Target, a DUF1840 domain-containing protein from Burkholderiaceae: MLVKFHSNATPDVVMLRDLAGYLLGIIGKRIGSRGVILHDEVGTAIDRLETVLKEDERIAYEHGAVYHPLSRTAEPSGMGLQSRALPFLDMLREARRKDADIIWSA

Starting binder, a nanobody (VHH): QVQLVESGGGLVQAGGSLRLSCAASGSISGIVRMGWYRQAPGKQRELVAAILIGVYTIYGDFVKGRFTISRGNAKNTVYLQMNSLSVEDTAVYYCAALLLRSPTSARLYWGQGTQVTVSS

Modelled complex:
């Protein structure tokens, strides 16, 4: 299942529902059928996401973990969680710069 | 502080199954990931399975569909169902939780570990 994120600031970002649920959960949102990240929430959302993804990377490095494509989905192999989150993080950064909301629908 | 308590380890014959449990207590608001790592003697600790906020799951390659991580009805409990066990699965299994304490601060907490021994 795919989730689409839209903002006037950027092209749409599409991702699998499981990844969207994780990224939204980090920023304090529940995925639901649709929702919004308000322009005044975007800065905190960026901070939360960067913090968790950095810690994720540190844990993987410290424990020699090999990040593989998600076992529940046929994701492209070799992509880490940080790389998969980058388009969404870029969307948040653009939305912050342009003072725009982000909406999503599943 | 956060306490993670593992249970369910023990001795099992090859081909058998075990179910591990981990309960988190203390200052547990902000959990963004819980999971299981294992460490066999002389080896580095390796990821077995993790469940991320929003029920997203990841597994280590060696799992090959044999293990399933799930969250209990209580938001602070996770389970690891281990099927088709082999002697190579013998290890201490550790629960771990990643907590986001503030927008810029995250901490990883570990349990004491539970021994899983698979006999041939």
């Amino acid at each position: 299942m795919l989730v689409k994120f839209h903002s006037n600031a950027t092209p749409d970002v599409v991702m699998l529902r499981d990844l969207a649920g994780y990224l939204l959960g980090i920023i304090g949102k529940r995925i639901g059928s649709r929702g919004v990240i308000l322009h005044d929430e975007v800065g905190t959302a960026i901070d939360r996401l960067e913090t968790v993804l950095k810690e994720d990377e540190r844990i993987a490095y410290e424990h020699g973990a090999v990040y593989h494509p998600l076992s529940r989905t046929a994701e492209p192999s070799g992509m880490g969680l940080q790389s998969r989150a980058l388009p969404f993080l870029d969307m948040l950064r653009e939305a912050r710069r342009k003072d725009a909301d982000i909406i999503w629908s599943a | 502080q956060v306490q993670l308590v593992e249970s369910g380890g023990g001795l099992v014959q090859a081909g058998g199954s075990l179910r591990l449990s981990c309960a988190a207590s203390g200052s547990i608001s902000g959990i963004v990931r819980m999971g299981w790592y294992r460490q066999a003697p002389g080896k580095q600790r390796e990821l077995v399975a993790a469940i991320l906020i929003g029920v997203y799951t990841i597994y280590g390659d060696f799992v090959k569909g044999r293990f399933t991580i799930s969250r209990g009805n209580a938001k602070n409990t996770v389970y690891l169902q281990m099927n088709s066990l082999s002697v190579e699965d013998t290890a201490v299994y550790y629960c771990a939780a990643l907590l986001l304490r503030s927008p810029t601060s995250a901490r990883l907490y570990w349990g004491q570990g539970t021994q899983v021994t698979v006999s041939s």

The site combined helical surface, around target Tyr22 and from Thr44 to His63, with the loop that followed. The nanobody's CDR3 lay along the target from Thr44 to Ile59, CDR2 covered target Tyr22, and the framework reached target His63 and His68. In CDR1, Arg33 formed a salt bridge with target Asp56.

All structures and outcomes here were computed, so the rankings reflect predictions and not measured affinities. Numbering is sequential along each chain, with no antibody scheme, and every edit was to the binder. Each design was built on, and compared with, the best one so far, called the reference.

Leucine 98 to histidine with serine 105 to leucine, both in CDR3, scored below the starting design. Leu98 had rested against target Glu55, while Ser105 only grazed target Thr51. The variant could not be placed reliably on the target. A polar ring may have fitted poorly at 98, but the two edits could not be separated.

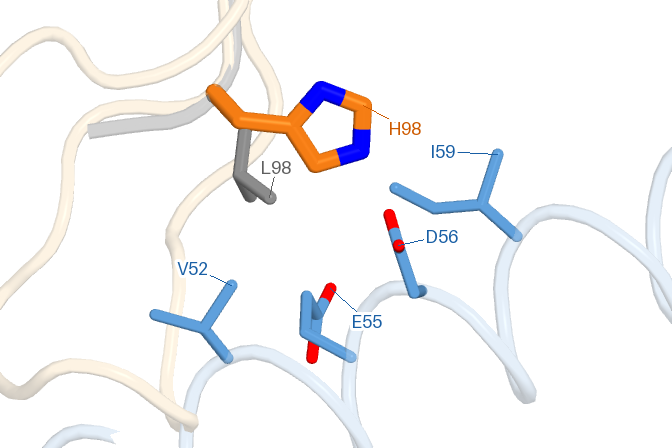
Leucine 98 to histidine, laid onto the earlier pose, with the old side chain gray, the new one orange and target Val52, Glu55, Asp56 and Ile59 blue. In every panel, a dashed line is a polar contact in that particular model; the discussion ignores those that don't recur across predictions.

Isoleucine 53 to leucine in CDR2, paired with proline 103 to leucine in CDR3, ranked lower. Ile53 had covered target Tyr22 and Gly25. Pro103 had packed against target Thr44 while its backbone hydrogen-bonded to target Thr51 and the backbone of Arg48. No dependable pose emerged, possibly because proline's rigid ring had helped shape the loop for those bonds.

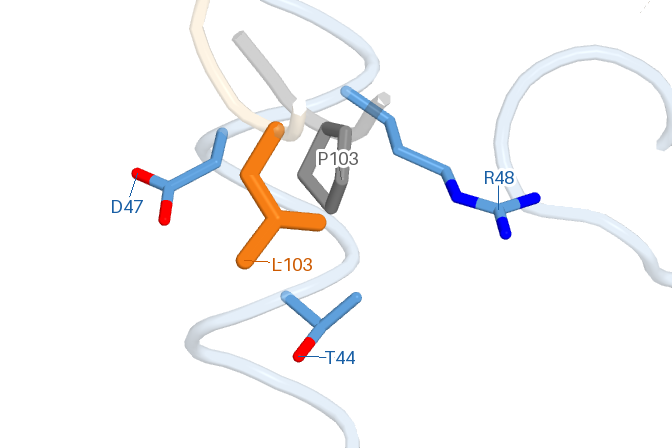
Proline 103 to leucine, beside target Thr44, Asp47 and Arg48.

Isoleucine 53 to tyrosine scored about level with the reference, which stayed in place. The tyrosine still met target Gly25 but no longer packed against target Tyr22, and binder Tyr56 lost its contact with that ring too. The position apparently had room for an aromatic side chain without gaining from it.

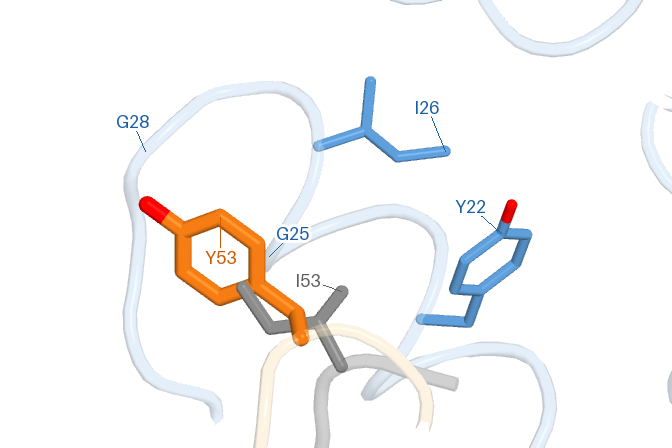
Isoleucine 53 to tyrosine, with target Tyr22, Gly25, Ile26 and Gly28.

With leucine 52 to isoleucine in CDR2 and leucine 98 to aspartate, predicted binding was weaker. The leucines had leaned on target Tyr22 and Glu55, respectively, and the new model was too uncertain to read. A carboxylate near target Glu55 and Asp56 could have been repelled, though the altered branching at binder position 52 may also have mattered.

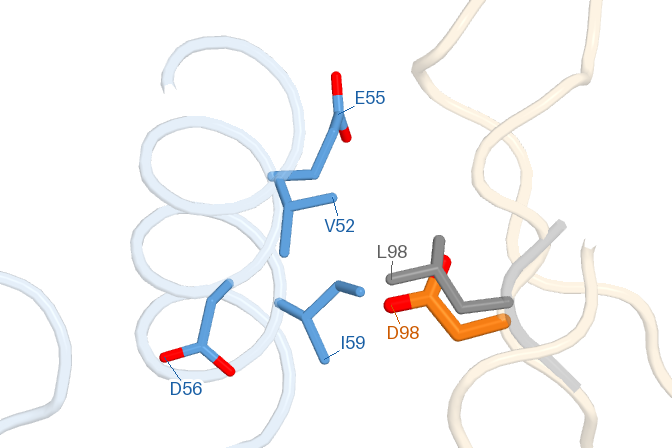
Leucine 98 to aspartate, near target Val52, Glu55, Asp56 and Ile59.

The CDR3 pair of leucine 100 to histidine and alanine 106 to threonine underperformed in silico. Leu100 had nestled among target Arg48, Thr51 and Val52, whereas Ala106 only brushed target Thr51 and Glu55. With no trustworthy pose, the cause stayed open, but losing leucine's nonpolar fit against the helix seemed the likelier one.

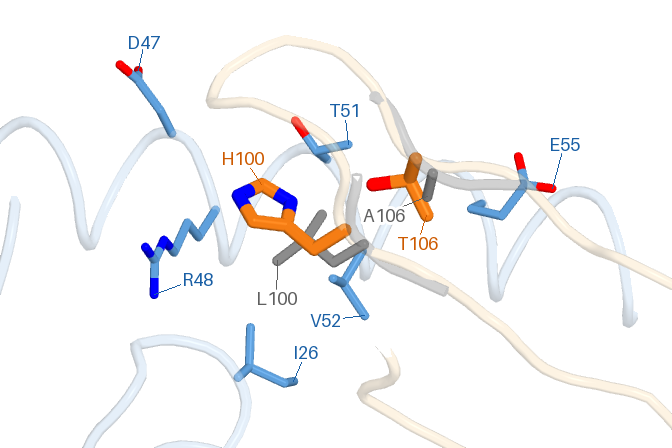
Leucine 100 to histidine and alanine 106 to threonine, with target Arg48, Thr51, Val52 and Glu55.

Leucine 98 to arginine plus leucine 108 to valine, also in CDR3, ranked below the reference. The original side chains had contacted target Glu55 and Ile59, respectively. Arginine might look like a natural partner for that glutamate, but the design gave no reliable pose to support a salt bridge. The shorter valine may also have fallen short of target Ile59.

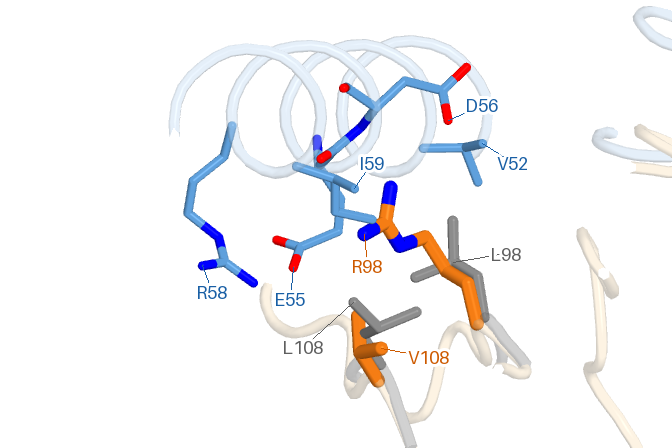
Leucine 98 to arginine and leucine 108 to valine, laid onto the earlier pose beside target Glu55, Asp56, Arg58 and Ile59.

Leucine 52 to tryptophan, made alone, weakened predicted binding. Leu52 had sat against target Tyr22, and the variant could not be positioned with confidence. Aromatic rings can stack well, but here the much larger indole plausibly crowded a space that leucine already filled.

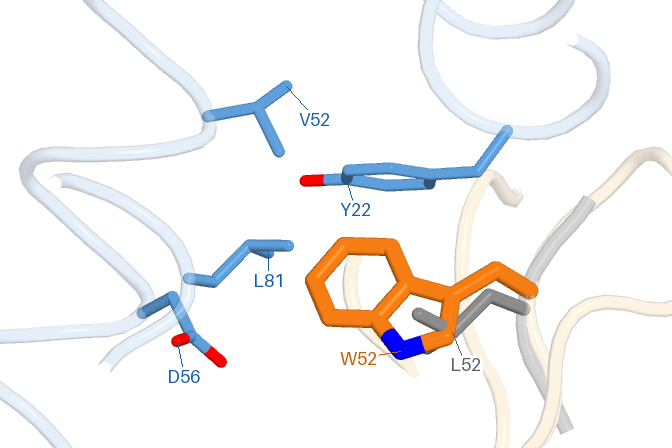
Leucine 52 to tryptophan, with target Tyr22, Val52, Asp56 and Leu81.

Proline 103 to leucine by itself scored below the reference. The packing against target Thr44 and the backbone bonds to target Arg48 and Thr51 gave way to an uncertain pose. This edit was thus harmful even without its earlier partner at 53, suggesting that hydrophobicity alone could not replace proline's shape.

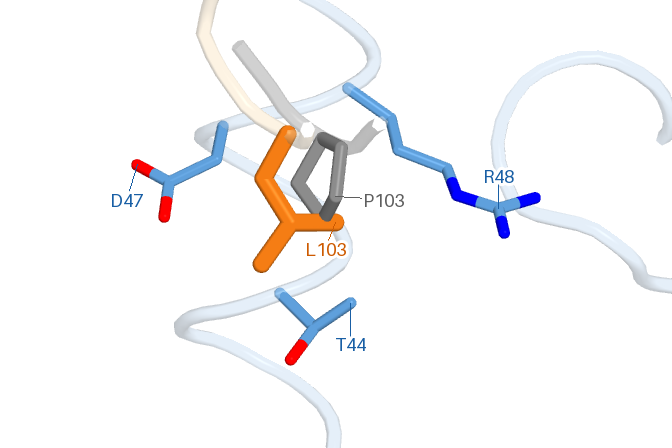
Proline 103 to leucine, facing target Thr44, Asp47 and Arg48.

Glycine 30 to asparagine in CDR1, together with serine 105 to aspartate, ranked higher, and this design became the reference. Gly30 had made no consistent contact, while Asn30 lightly touched target Arg48. Asp105 skimmed target Thr51 much as serine had, and binder Tyr56 lost its packing against target Tyr22. These marginal contacts did not explain the gain, and neither edit could be credited alone.

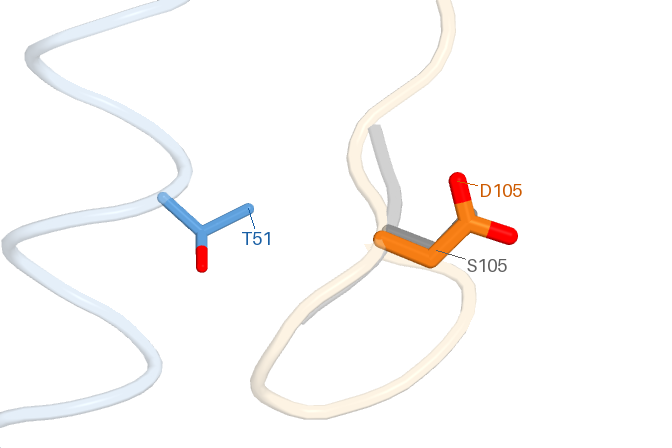
Serine 105 to aspartate, next to target Thr51.

Leucine 98 to lysine with leucine 108 to serine scored far below the new reference. The leucines had lain against target Glu55 and Ile59, and their replacements left no credible pose. Exchanging both for a charged chain and a small polar one probably stripped too much nonpolar surface from this side of CDR3.

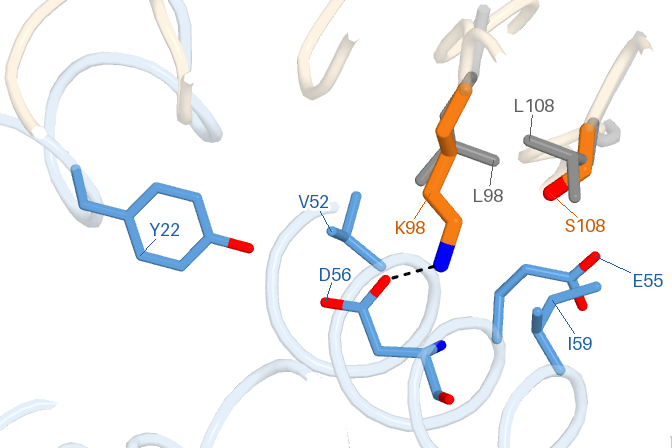
Leucine 98 to lysine and leucine 108 to serine, with target Val52, Glu55, Asp56 and Ile59.

Isoleucine 58 to aspartate, in CDR2, outperformed the reference in silico and was carried forward. Ile58 had packed against Pro69 and Leu70 in the target's loop, yet Asp58 held no steady contact in this model. The binder shifted, and its framework Leu47 came to rest on target Val66. The benefit may therefore have come from reseating the nanobody.

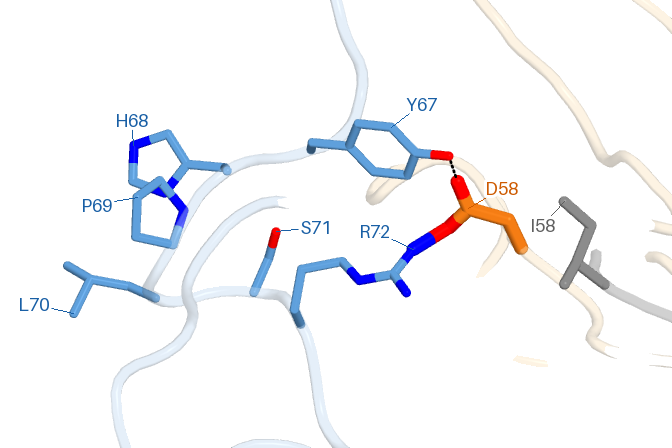
Isoleucine 58 to aspartate, alongside target residues Tyr67 through Arg72.

For isoleucine 53 to leucine with proline 103 to serine, predicted binding was much weaker. Leu53 kept the contacts with target Tyr22 and Gly25. Ser103 preserved the backbone bonds to target Arg48 and Thr51 but lost the packing against target Thr44, and binder Leu47 left target Val66. A looser CDR3 was a plausible cause, although the edit at 53 could have contributed.

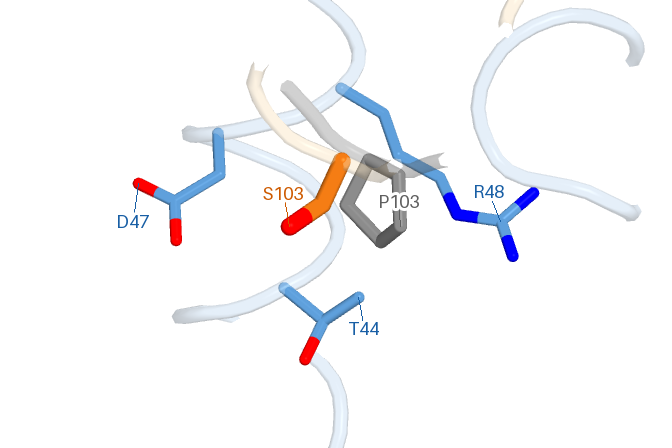
Proline 103 to serine, near target Thr44, Asp47 and Arg48.

Arginine 107 to lysine and leucine 108 to glutamine, neighbours in CDR3, together scored above the reference, and both were kept. Lys107 grazed target Glu55, whereas arginine had made no stable contact. Gln108 still packed against target Ile59 and added a backbone hydrogen bond to target Glu55.

Elsewhere, binder Val32 gained contact with target Ile26 and binder Asp58 hydrogen-bonded to the backbone of target Leu70, while binder Leu47 parted from target Val66. Glutamine's methylene groups may have stood in for leucine, but the gain belonged to the pair and possibly to these wider adjustments.

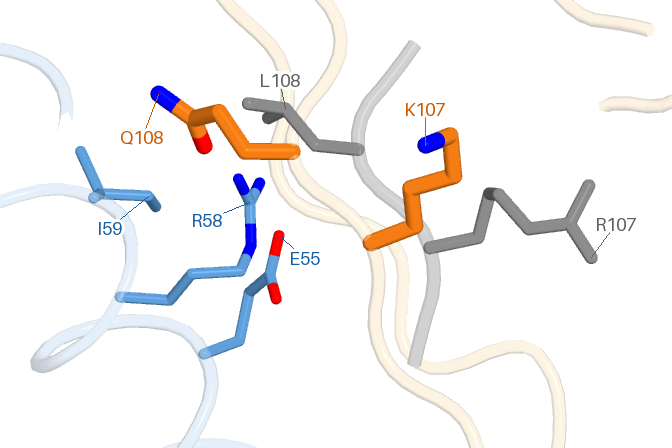
Arginine 107 to lysine and leucine 108 to glutamine, with target Glu55, Arg58 and Ile59.

Isoleucine 53 to leucine, combined with threonine 104 to glutamine in CDR3, ranked lower. Leu53 again covered target Tyr22 and Gly25, and Gln104 traded threonine's packing against target Asp47 for a hydrogen bond. However, binder Val32 came away from target Tyr22, Ile26 and Val52. The new polar contact apparently did not make up for that lost hydrophobic cluster.

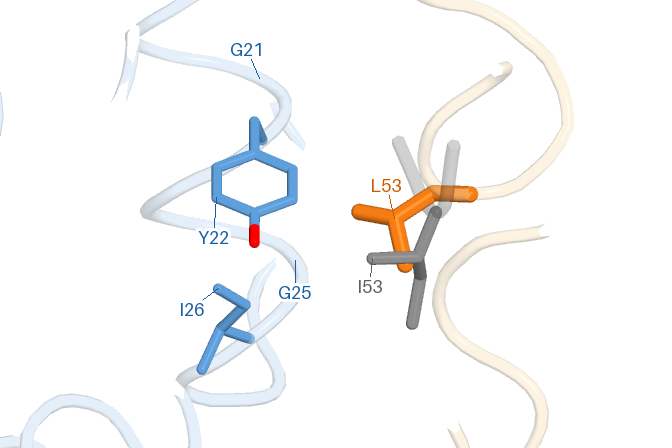
Isoleucine 53 to leucine, beside target Gly21, Tyr22, Gly25 and Ile26.

Proline 103 to phenylalanine underperformed by a wide margin in silico. In the reference, proline fitted against target Thr44 and Arg48, with backbone bonds to target Arg48 and Thr51. The variant had no dependable placement, perhaps because it added bulk against the helix while freeing the loop's backbone.

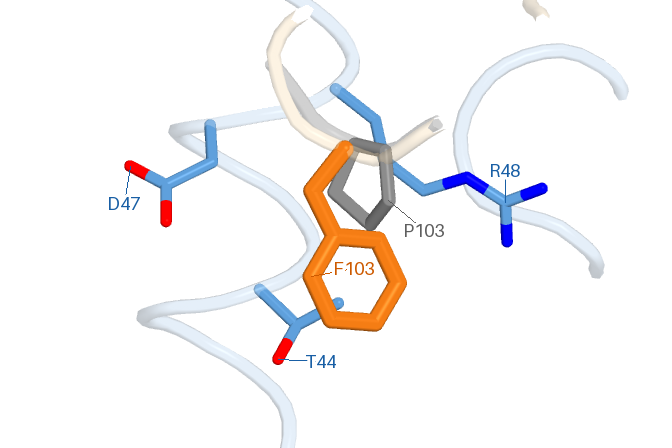
Proline 103 to phenylalanine, with target Thr44, Asp47 and Arg48.

Leucine 98 to valine ranked far lower. The contact with target Glu55 could not be followed, since the pose became uncertain. Valine is still nonpolar but is shorter and branches nearer the backbone, so this single edit suggested that leucine's reach and shape mattered.

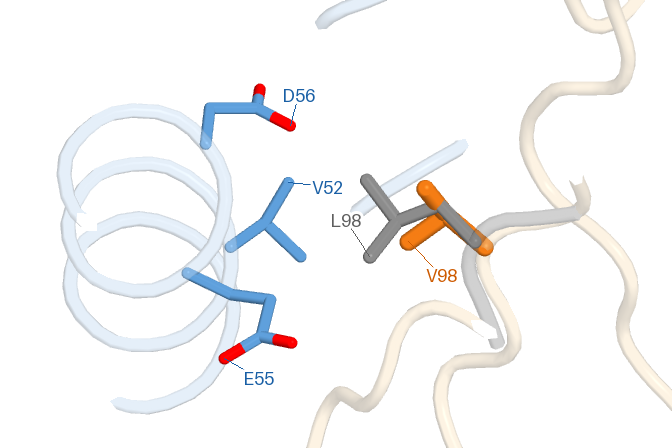
Leucine 98 to valine, facing target Val52, Glu55 and Asp56.

Aspartate 58 to serine with glutamine 108 to alanine made predicted binding far weaker. Asp58 had by now been packing against target Pro69 and Leu70 and bonding to the latter's backbone, whereas Ser58 merely brushed that loop. Ala108 retained the backbone bond to target Glu55 and contact with target Ile59, which binder Trp110 also reached. Binder Val32 lost target Tyr22, Ile26 and Val52. The local losses pointed toward position 58, without isolating it.

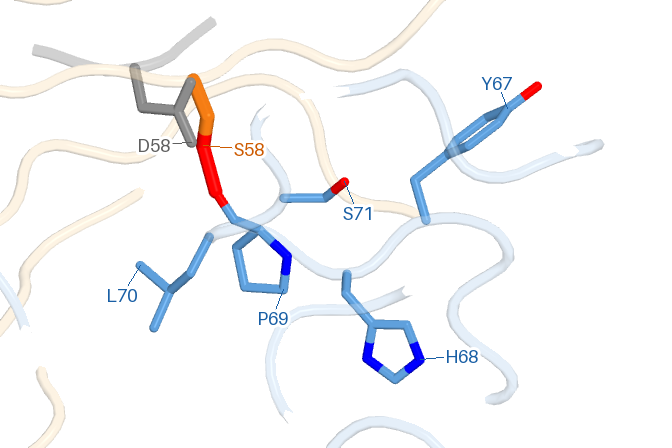
Aspartate 58 to serine, alongside target residues Tyr67 through Ser71.

Isoleucine 53 to leucine with proline 103 to tyrosine scored below the reference. Leu53 stayed on target Tyr22 and Gly25. Tyr103 kept the packing against target Thr44 and Arg48 and the bond to target Thr51, but lost the backbone bond to target Arg48. Binder Thr104 left target Asp47, and binder Val32 left target Tyr22 and Ile26. The larger ring may have displaced the loop, though the edits were not separated.

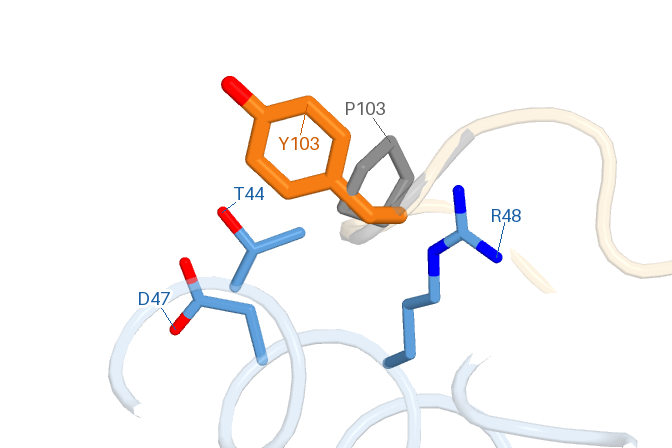
Proline 103 to tyrosine, beside target Thr44, Asp47 and Arg48.

The best design overall carried glycine 30 to asparagine, isoleucine 58 to aspartate, serine 105 to aspartate, arginine 107 to lysine and leucine 108 to glutamine. It ranked far higher than the start and had a confidently predicted interface.

Its sequence: QVQLVESGGGLVQAGGSLRLSCAASGSISNIVRMGWYRQAPGKQRELVAAILIGVYTDYGDFVKGRFTISRGNAKNTVYLQMNSLSVEDTAVYYCAALLLRSPTDAKQYWGQGTQVTVSS

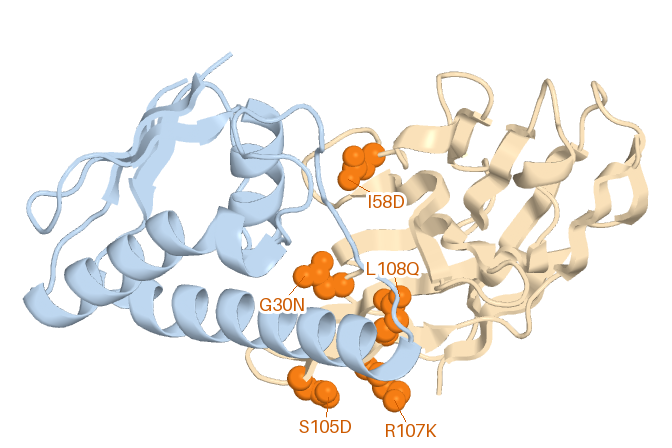
The whole final complex, with the target pale blue, the binder pale orange and the side chains that differ from the start as orange spheres.

For this target, the predictions favored a closely fitted CDR3: Pro103 against target Thr44 and Arg48 with its backbone bonds intact, Leu100 among target Arg48, Thr51 and Val52, and Leu98 against target Glu55. Around target Tyr22, they favored moderately sized aliphatic side chains, namely binder Val32, Leu52 and Ile53, although 53 tolerated tyrosine. Binder Arg33 paired with target Asp56 and binder Trp110 with target His63, but these, like Val32, were never varied.

Polar residues suited other positions. The predictions preferred Asp58 by the backbone of target Leu70, Gln108 with Lys107 near target Glu55 and Ile59, and Asn30 with Asp105 at the margins, those pairs being supported only as pairs. They argued against tryptophan at binder position 52 and against edits that pulled Val32 off its hydrophobic patch. Every design that replaced binder Pro103 or Leu98 ranked lower, including those that offered a positive charge to the target's nearby acidic residues.